Reading an antibody interface one substitution at a time: a binder for the head decoration protein of Sulfurovum

Our target is the head decoration protein from Sulfurovum, or perhaps one domain of it; proteins of this kind sit on the outside of viral capsids. The binder is an antibody Fv, a heavy and a light variable domain, and residues are numbered sequentially along each chain.

Target sequence: MAQPIESVTKDRNPIVISEWRVDGNGVMAAGTYLKGSVLGKDVNGNYELTATAANAEAILLIDITVPEGLTQNAPINIGGEVAEQSLVLGGTLTIDDVKDVLRDKNIYIKKRG

Starting binder, heavy then light: VH: EVQLVESGGGLVQPGGSLRLSCAASGFTLSNYWMHWVRQAPGKGLEWVGWIYTLNYGTDYADSVKGRFTISADTSKNTAYLQMNSLRAEDTAVYYCARVQGREWYWGQGTLVTVSS VL: DIQMTQSPSSLSASVGDRVTITCRASQDIRKALAWYQQKPGKAPKLLIYSASTLQSGVPSRFSGSGSGTDFTLTISSLQPEDFATYYCQQRYDSPLTFGQGTKVEIK

Predicted starting complex, target first:
């Protein structure tokens, strides 16, 4: 039997699209999160997908599942230009609801192109 | 078709308790914000609270904090509003809602009457 | 909490009239504002979100404007089906408060 052929497919769905960026680590609350999630801190200071514009402050850079009862560090973006199409919004939020809040925190939502 | 059906409304005395249900069909109740909104007869809309069904986080309006609890059971595809220490001013039609895209999918509401 | 104040509380208008309803937030909510229409016995219907973006399926006679604290819903030419109560809701911070409502009645 011939060895399987493995191909490498580069993901062309980037979140941060600027050369400049500020990344960090954020402590995630328990839950399942998609990369591109717009994050805010809960009452314990842990990150979660924010449901309000006021709390928006970071963008999750990976998919992650944090088991119930635990927290886990994850890479986040806290500065740069981010692709609008890559963002995951919580609650009833739209891009326009969070755009100005994130801009005040040096995260600039842009259309690719 | 997304459908939400509220049930459990009725007449209750002041100080009493009541649990409302919001049964979901047409989707699986996971990874959504489920909201409760109420409307007193002849009055405006009042947001009551939400639950995020992925991590079960909740938040509440000040008028109901400490008395109302929102929960969800994803195995039963149902969200709940537990109302304790009911007051006359809690008399209202209670709606549940789910947001998809930019539109709220509303139930038809269930009436709660708090009176002697 | 962010208080939302609508004005006027009610108005009478004729078919074809231009109707303007205002909503004021007690603090800056950027553009995180929605407008709803509600007819008696029915659940509310979303008209406009993010202050000025028209929801799919909503007639173009409806428009919204504003940012910060002052917001306006405009109906450019009132139709018979537009006699209803209108609510604003802020989505900036919890609790997600509604305005008191504006009842639009037939003259």
């Amino acid at each position: 039997m011939a060895q399987p052929i493995e191909s490498v497919t580069k993901d062309r769905n980037p979140i941060v699209i600027s050369e400049w960026r500020v990344d960090g680590n954020g402590v995630m609350a328990a839950g399942t999160y998609l990369k591109g999630s717009v994050l805010g801190k809960d009452v314990n200071g842990n990150y979660e997908l924010t449901a309000t514009a006021a709390n928006a402050e970071a963008i999750l850079l990976i998919d992650i599942t944090v088991p119930e009862g635990l927290t886990q560090n994850a890479p986040i973006n806290i500065g740069g230009e981010v692709a609008e199409q890559s963002l995951v919004l919580g609650g009833t939020l739209t891009i326009d609801d969070v755009k100005d809040v994130l801009r005040d925190k040096n995260i600039y939502i842009k259309k690719r192109g | 078709e997304v459908q939400l059906v509220e049930s459990g409304g009725g007449l209750v005395q002041p100080g009493g308790s009541l649990r409302l249900s919001c049964a979901a069909s047409g989707f699986t109740l996971s990874n959504y914000w489920m909201h409760w909104v109420r409307q007193a007869p002849g009055k405006g809309l009042e947001w009551v609270g939400w639950i995020y069904t992925l991590n079960y986080g909740t938040d509440y309006a000040d008028s109901v904090k400490g008395r109302f609890t929102i929960s969800a059971d994803t195995s039963k595809n149902t969200a709940y509003l537990q109302m304790n220490s009911l007051r006359a001013e809690d008399t209202a039609v209670y709606y549940c809602a789910r947001v998809q895209g930019r539109e709220w999918y509303w139930g038809q509401g269930t009436l709660v009457t708090v009176s002697s | 909490d962010i208080q939302m104040t609508q004005s006027p509380s009610s108005l009478s208008a004729s078919v074809g009239d231009r109707v303007t309803i205002t909503c004021r937030a007690s603090q800056d909510i950027r553009k995180a504002l929605a407008w709803y229409q509600q007819k008696p016995g029915k659940a509310p219907k979303l008209l406009i979100y993010s202050a000025s973006t028209l929801q799919s399926g909503v007639p173009s006679r409806f428009s919204g404007s504003g940012s910060g604290t002052d917001f306006t819903l405009t109906i450019s030419s009132l139709q018979p089906e537009d006699f209803a109560t209108y609510y604003c809701q802020q989505r900036y911070d919890s609790p997600l408060t509604f305005g008191q409502g504006t009842k639009v009645e037939i003259k």

The structures here are computed, and so are the changes in binding, which come from a structure prediction model's own rating of each variant's interface; nothing has been measured.

In the starting model both chains meet a patch built from strands, loops and a helix of the target. Heavy W33 lies against target L49, A51, G90 and G91, and heavy W50 against A51 and T52. Heavy L54 touches target T32, while heavy N55 hydrogen-bonds to target E48. From the third heavy loop, V99 and W104 cover target T92 and R102 reaches T94. On the light side, R30 forms a salt bridge with target D104 and lies against D100 and V101, A32 meets D97, and Y49 meets T94. Light S50 hydrogen-bonds to target T94 and D97. Light R91 holds T92, light Y92 pairs backbone to backbone with A53 and A54 while its ring covers them and V101, and light D93 rests on A54.

We alter this parent sequence one residue at a time. A substitution is carried forward only if it is predicted to improve on the parent.

Trial 1 is light R91K, in the third light loop. The arginine lies against target T92 and its side chain hydrogen-bonds to that residue's backbone. The substitution is predicted to leave the hold of the binder on the target, versus the parent sequence, about as it was, so the parent keeps R91. Lysine retains the contacts with T92 and adds a salt bridge to target D97 and a backbone hydrogen bond with A53, while heavy R102 loses its contact with T94. Probably one positive side chain simply stands in for another here; the extra salt bridge brings no predicted gain.

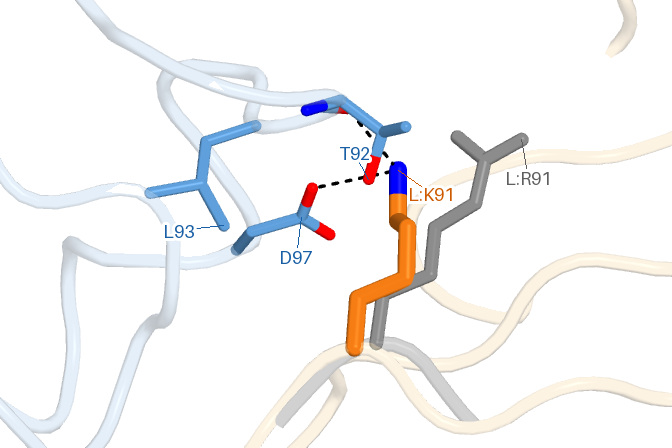
Light R91K seen close up with target T92, L93 and D97; the old side chain is gray, the new one orange and the target's residues blue. The close-ups each come from a single predicted structure, whose polar contacts are dashed; a bond that most other predictions lack is treated as absent in the text.

Trial 2 is light K31F, in the first light loop. The lysine makes only marginal contact with target D96 and D97. According to the prediction, the substitution makes the binder far worse at holding the target, and K31 stays. The model cannot place the phenylalanine variant with any confidence, so there are no new contacts to read. A likely reason is charge: lysine is positive beside two acidic residues, and phenylalanine has no charge to offer them.

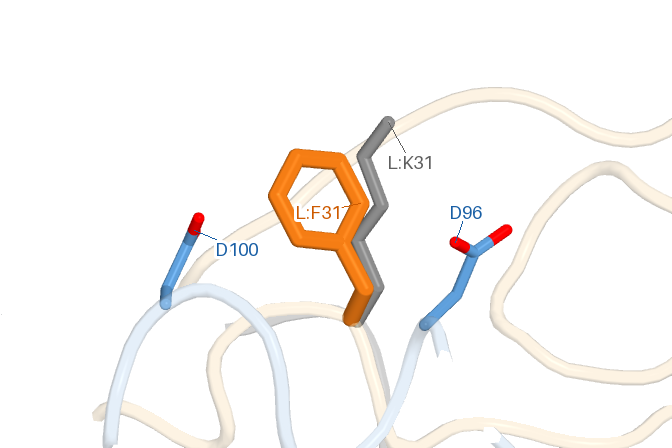
Light K31F, shown with target D96 and D100.

Trial 3 is heavy W33F, in the first heavy loop. The tryptophan lies over target L49, A51, G90 and G91. Here is the predicted call for this substitution: binding is far down, and the parent is unchanged. No trustworthy placement comes back for the variant. Phenylalanine is still aromatic but smaller, so the inference is that aromatic character alone does not suffice and the full size of tryptophan is needed to cover this surface.

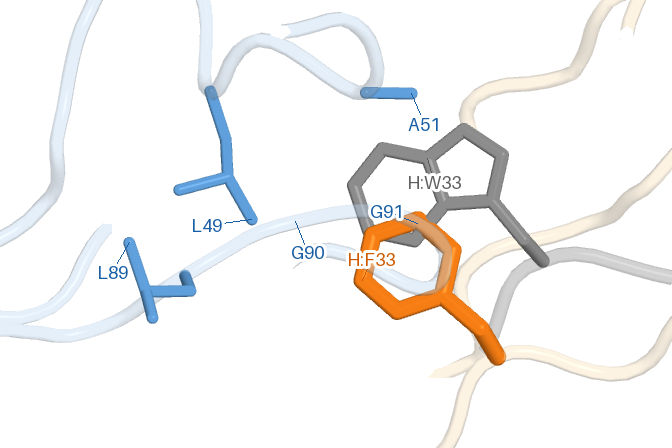
Heavy W33F, shown with target L49, A51, L89, G90 and G91.

Trial 4 is heavy T53P, in the second heavy loop. The threonine has no steady contact with the target. Should the substitution be made, recognition of the target is predicted to improve, so P53 joins the parent sequence. The proline does not touch the target steadily either. What changes is nearby: the side chain of heavy N55 gives up its hydrogen bond to target E48 and makes one to the backbone of T32. Proline is more rigid than threonine and may steady the loop, but the contacts alone do not settle the matter.

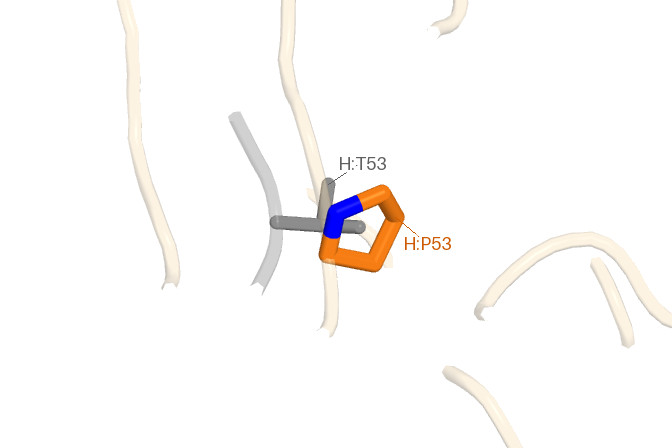
Heavy T53P; no target residue lies close enough to be drawn.

Trial 5 is light L96A, at the end of the third light loop, in the parent that now carries heavy P53. The leucine only grazes target T92. The substitution is predicted to leave the hold of the binder on the target, versus the parent sequence, far looser, and L96 is kept. The variant has no reliable modelled position. So slight a contact does not explain so large an effect; perhaps the bulk of leucine, which alanine lacks, supports the binder's own loops.

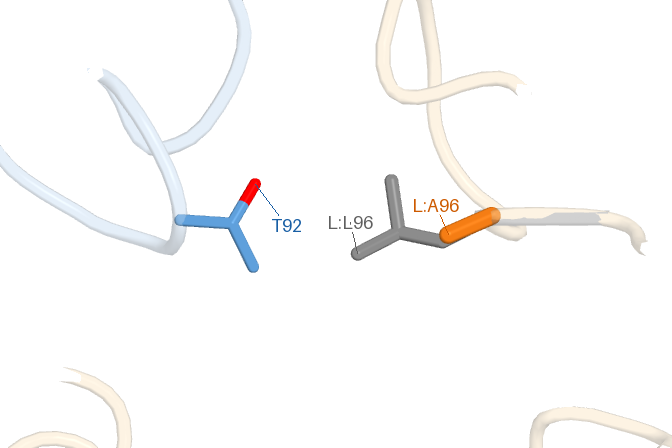
Light L96A, with the variant laid onto the earlier design's pose and target T92 drawn.

Trial 6 is light S50Y, in the second light loop. In the current parent the serine hydrogen-bonds to target T94 and D97 and also lies against D96. According to the prediction, the substitution makes the binder far worse at holding the target, and S50 remains. The model settles on no dependable arrangement for the tyrosine. Tyrosine can still form hydrogen bonds, so its much greater size is the likelier problem.

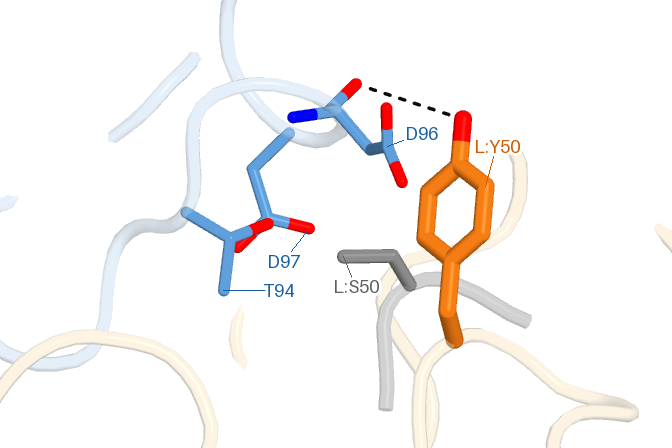
Light S50Y, shown with target T94, D96 and D97.

Trial 7 is light S50D, at the same position, where the serine has the same contacts with T94, D96 and D97. Here is the predicted call: binding is far down, and the parent stands. Again no placement can be relied on. Aspartate is not a large residue, but it is negatively charged, and repulsion from target D96 and D97 is a natural explanation.

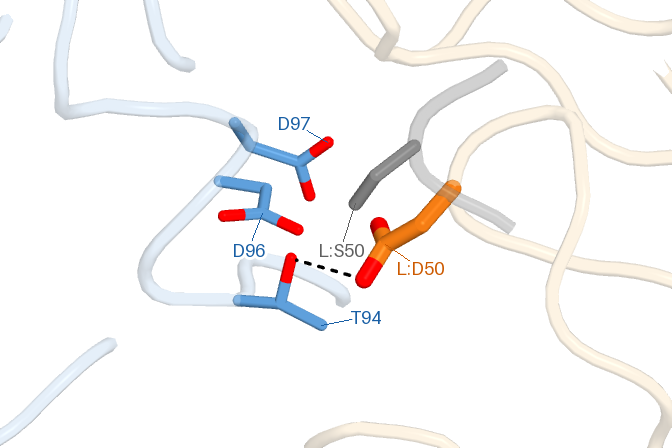
Light S50D, shown with target T94, D96 and D97.

Trial 8 is heavy W33V, back in the first heavy loop. In the present parent the tryptophan covers target A51, G90 and G91. Should the substitution be made, recognition of the target is predicted to deteriorate badly, so W33 is retained. The model offers no firm pose for the variant. Valine is nonpolar but much smaller and not aromatic; as with phenylalanine at this position, lost size is a reasonable explanation.

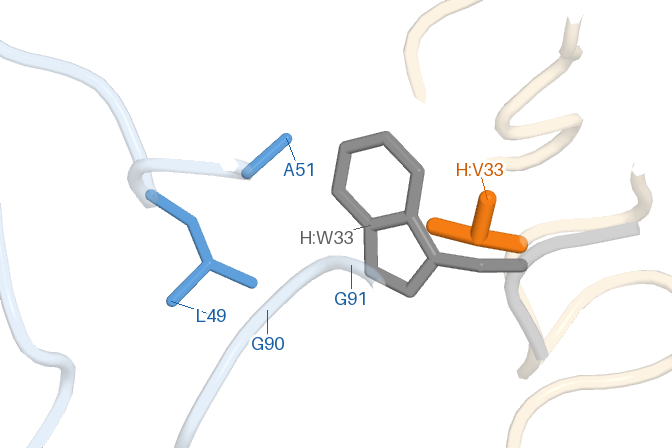
Heavy W33V, with the variant laid onto the earlier design's pose and target L49, A51, G90 and G91 drawn.

Trial 9 is heavy V99D, in the third heavy loop, where the valine rests against target T92. The substitution is predicted to leave the hold of the binder on the target, versus the parent sequence, looser, and V99 stays. Yet the list of contacts grows. The aspartate touches target G91 and T92, and its side chain hydrogen-bonds to the backbone of T92; heavy W50 gains T52 and heavy L54 gains T32. The contacts therefore do not explain the result. One possibility is the cost of putting a charge where a nonpolar side chain sat.

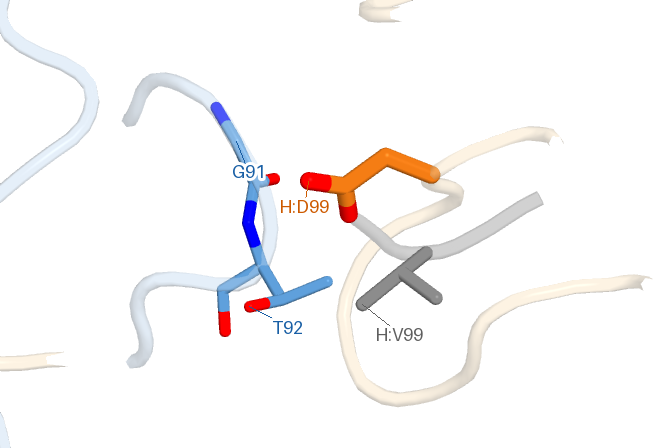
Heavy V99D, shown with target G91 and T92.

Trial 10 is heavy H35M, at the end of the first heavy loop. The histidine makes only a fringe contact with target T92. According to the prediction, the substitution makes the binder no better or worse at holding the target, and the parent keeps H35. The methionine has no steady contact with the target. With so little contact to lose, a flat result is unsurprising.

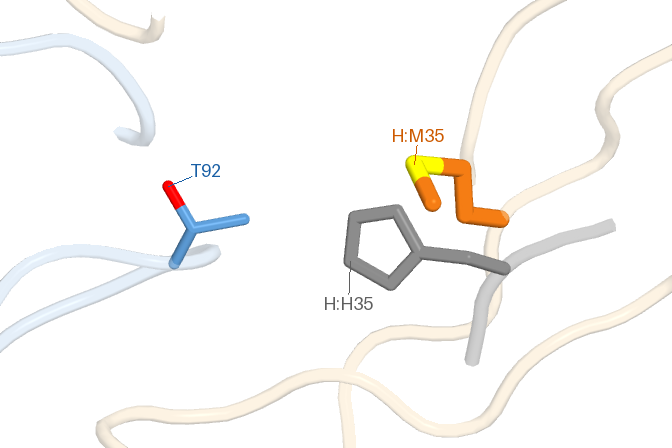
Heavy H35M, shown with target T92.

Trial 11 is light S50G, which takes the side chain away from the serine that bonds to target T94 and D97 and lies against D96. Here is the predicted call: binding is far down, and S50 stays in place. Glycine keeps just a faint contact with D96 and D97, and light R30 loses its contact with V101. On the heavy side W33 gains L49, H35 gains T92 and L54 gains T32, but these do not make up the difference. The simplest inference is that the serine's hydrogen bonds are missed.

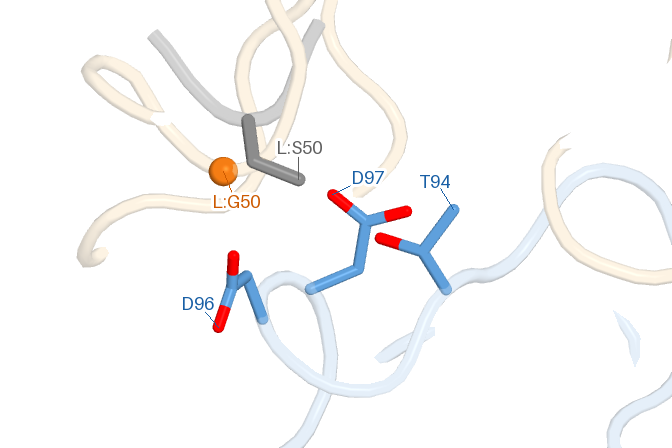
Light S50G, shown with target T94, D96 and D97.

Trial 12 is light S50K, which puts a long, positive side chain where the serine meets T94, D96 and D97. Should the substitution be made, recognition of the target is predicted to deteriorate badly, and the parent is not altered. No confident position emerges for the lysine. Its charge ought to suit the two aspartates, so charge is not the whole story at this position; the length of the side chain is the more likely obstacle.

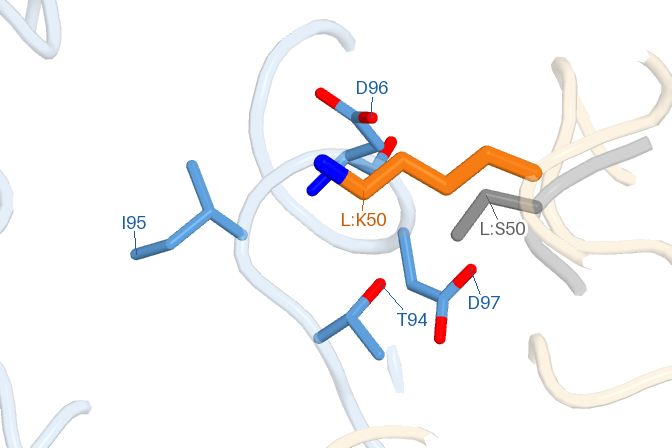
Light S50K, with the variant laid onto the earlier design's pose and target T94, I95, D96 and D97 drawn.

Trial 13 is heavy Y52N, in the second heavy loop, where the tyrosine lies against target L49. The substitution is predicted to leave the hold of the binder on the target, versus the parent sequence, far looser, so Y52 is kept. Asparagine has only weak contact with E48 and L49. Heavy L54 picks up L49, but heavy N55 loses its hydrogen bond to the backbone of T32. Asparagine is small and polar, and probably a poor substitute for an aromatic ring beside a leucine.

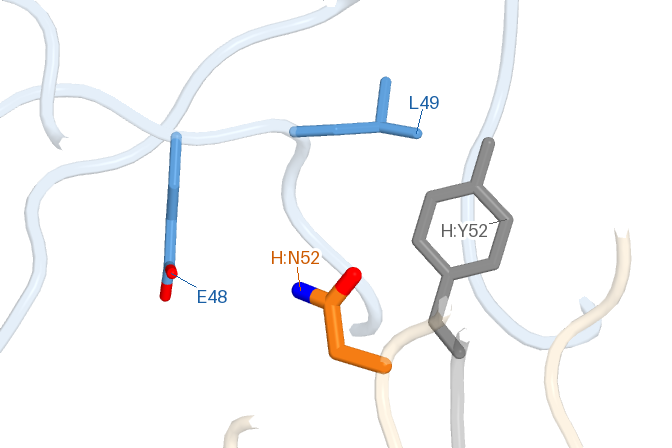
Heavy Y52N, shown with target E48 and L49.

Trial 14 is heavy N55Q, in the same loop. The asparagine touches target G31, and its side chain hydrogen-bonds to the backbone of T32. According to the prediction, the substitution makes the binder better at holding the target, and Q55 enters the parent sequence. The glutamine now lies against target Y33 and L49, and its side chain hydrogen-bonds to the backbone of L49, while heavy L54 pairs backbone to backbone with T32. Glutamine has the same amide group on a longer side chain, and that extra reach is the likely reason.

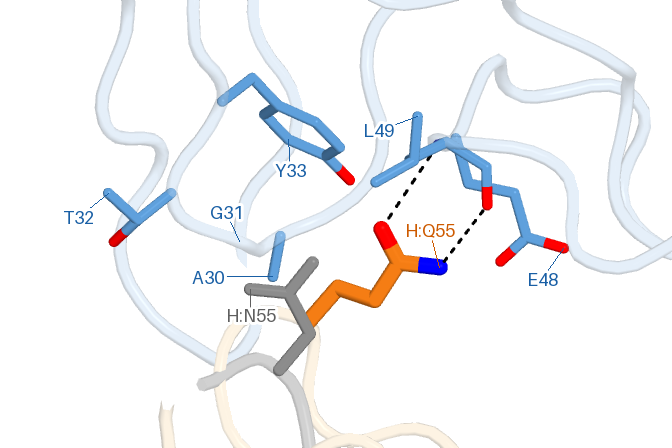
Heavy N55Q, shown with target A30, G31, T32, Y33, E48 and L49.

Trial 15 is light T53S, in the second light loop, where the threonine has a slight contact with target D96. Here is the predicted call: binding is flat, and T53 stays. The serine keeps the same slight contact. Both residues are small and carry a hydroxyl group, so little seems to change.

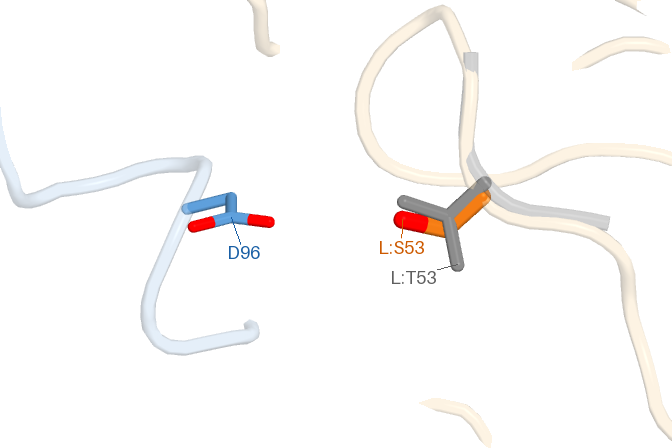
Light T53S, shown with target D96.

The best design overall is therefore the parent as it stood after trial 14, the starting binder with heavy T53P/N55Q. It is predicted to bind far better than the start, and its modelled interface is a confident one.

Final binder, heavy then light: VH: EVQLVESGGGLVQPGGSLRLSCAASGFTLSNYWMHWVRQAPGKGLEWVGWIYPLQYGTDYADSVKGRFTISADTSKNTAYLQMNSLRAEDTAVYYCARVQGREWYWGQGTLVTVSS VL: DIQMTQSPSSLSASVGDRVTITCRASQDIRKALAWYQQKPGKAPKLLIYSASTLQSGVPSRFSGSGSGTDFTLTISSLQPEDFATYYCQQRYDSPLTFGQGTKVEIK

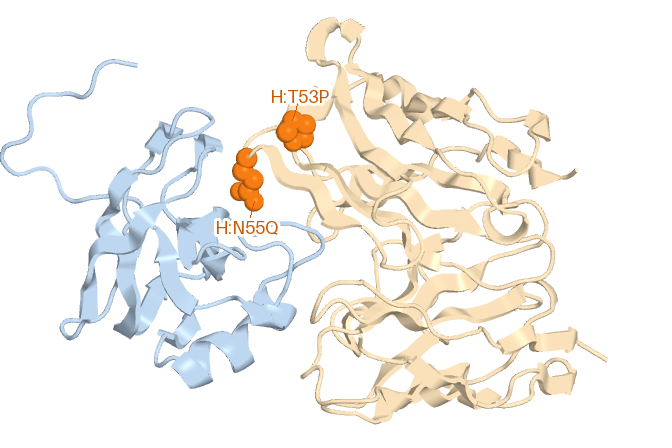
The whole final complex, with the target pale blue, the binder pale orange and the side chains that differ from the start shown as orange spheres.

What, then, does this target want from a binder? The predictions favor a large aromatic residue at heavy 33, over target L49, A51, G90 and G91: tryptophan, since neither phenylalanine nor valine serves. They favor an aromatic residue at heavy 52 against L49, although only asparagine was tried in its place. At heavy 55 they favor an amide with enough reach to bond to the backbone of L49, and at heavy 53 a proline, for reasons the contacts leave open. Heavy 99 is better nonpolar than acidic, even though the acid gains contacts.

On the light chain, position 50 calls for a side chain that is both small and able to hydrogen-bond to T94 and D97. Glycine, aspartate, tyrosine and lysine are all predicted to fail there, so neither removing the side chain, nor enlarging it, nor adding charge of either sign is advisable. Light 31 favors lysine over phenylalanine near the target's acidic residues, and light 96 favors leucine over alanine despite its slight contact. Light 91 accepts either arginine or lysine. Heavy 35 and light 53 tolerated the one change tried at each. Light R30, with its salt bridge to D104, and light Y92, lying on A53, A54 and V101, also hold much of the modelled interface, but neither was varied, so their importance is inferred from contacts alone.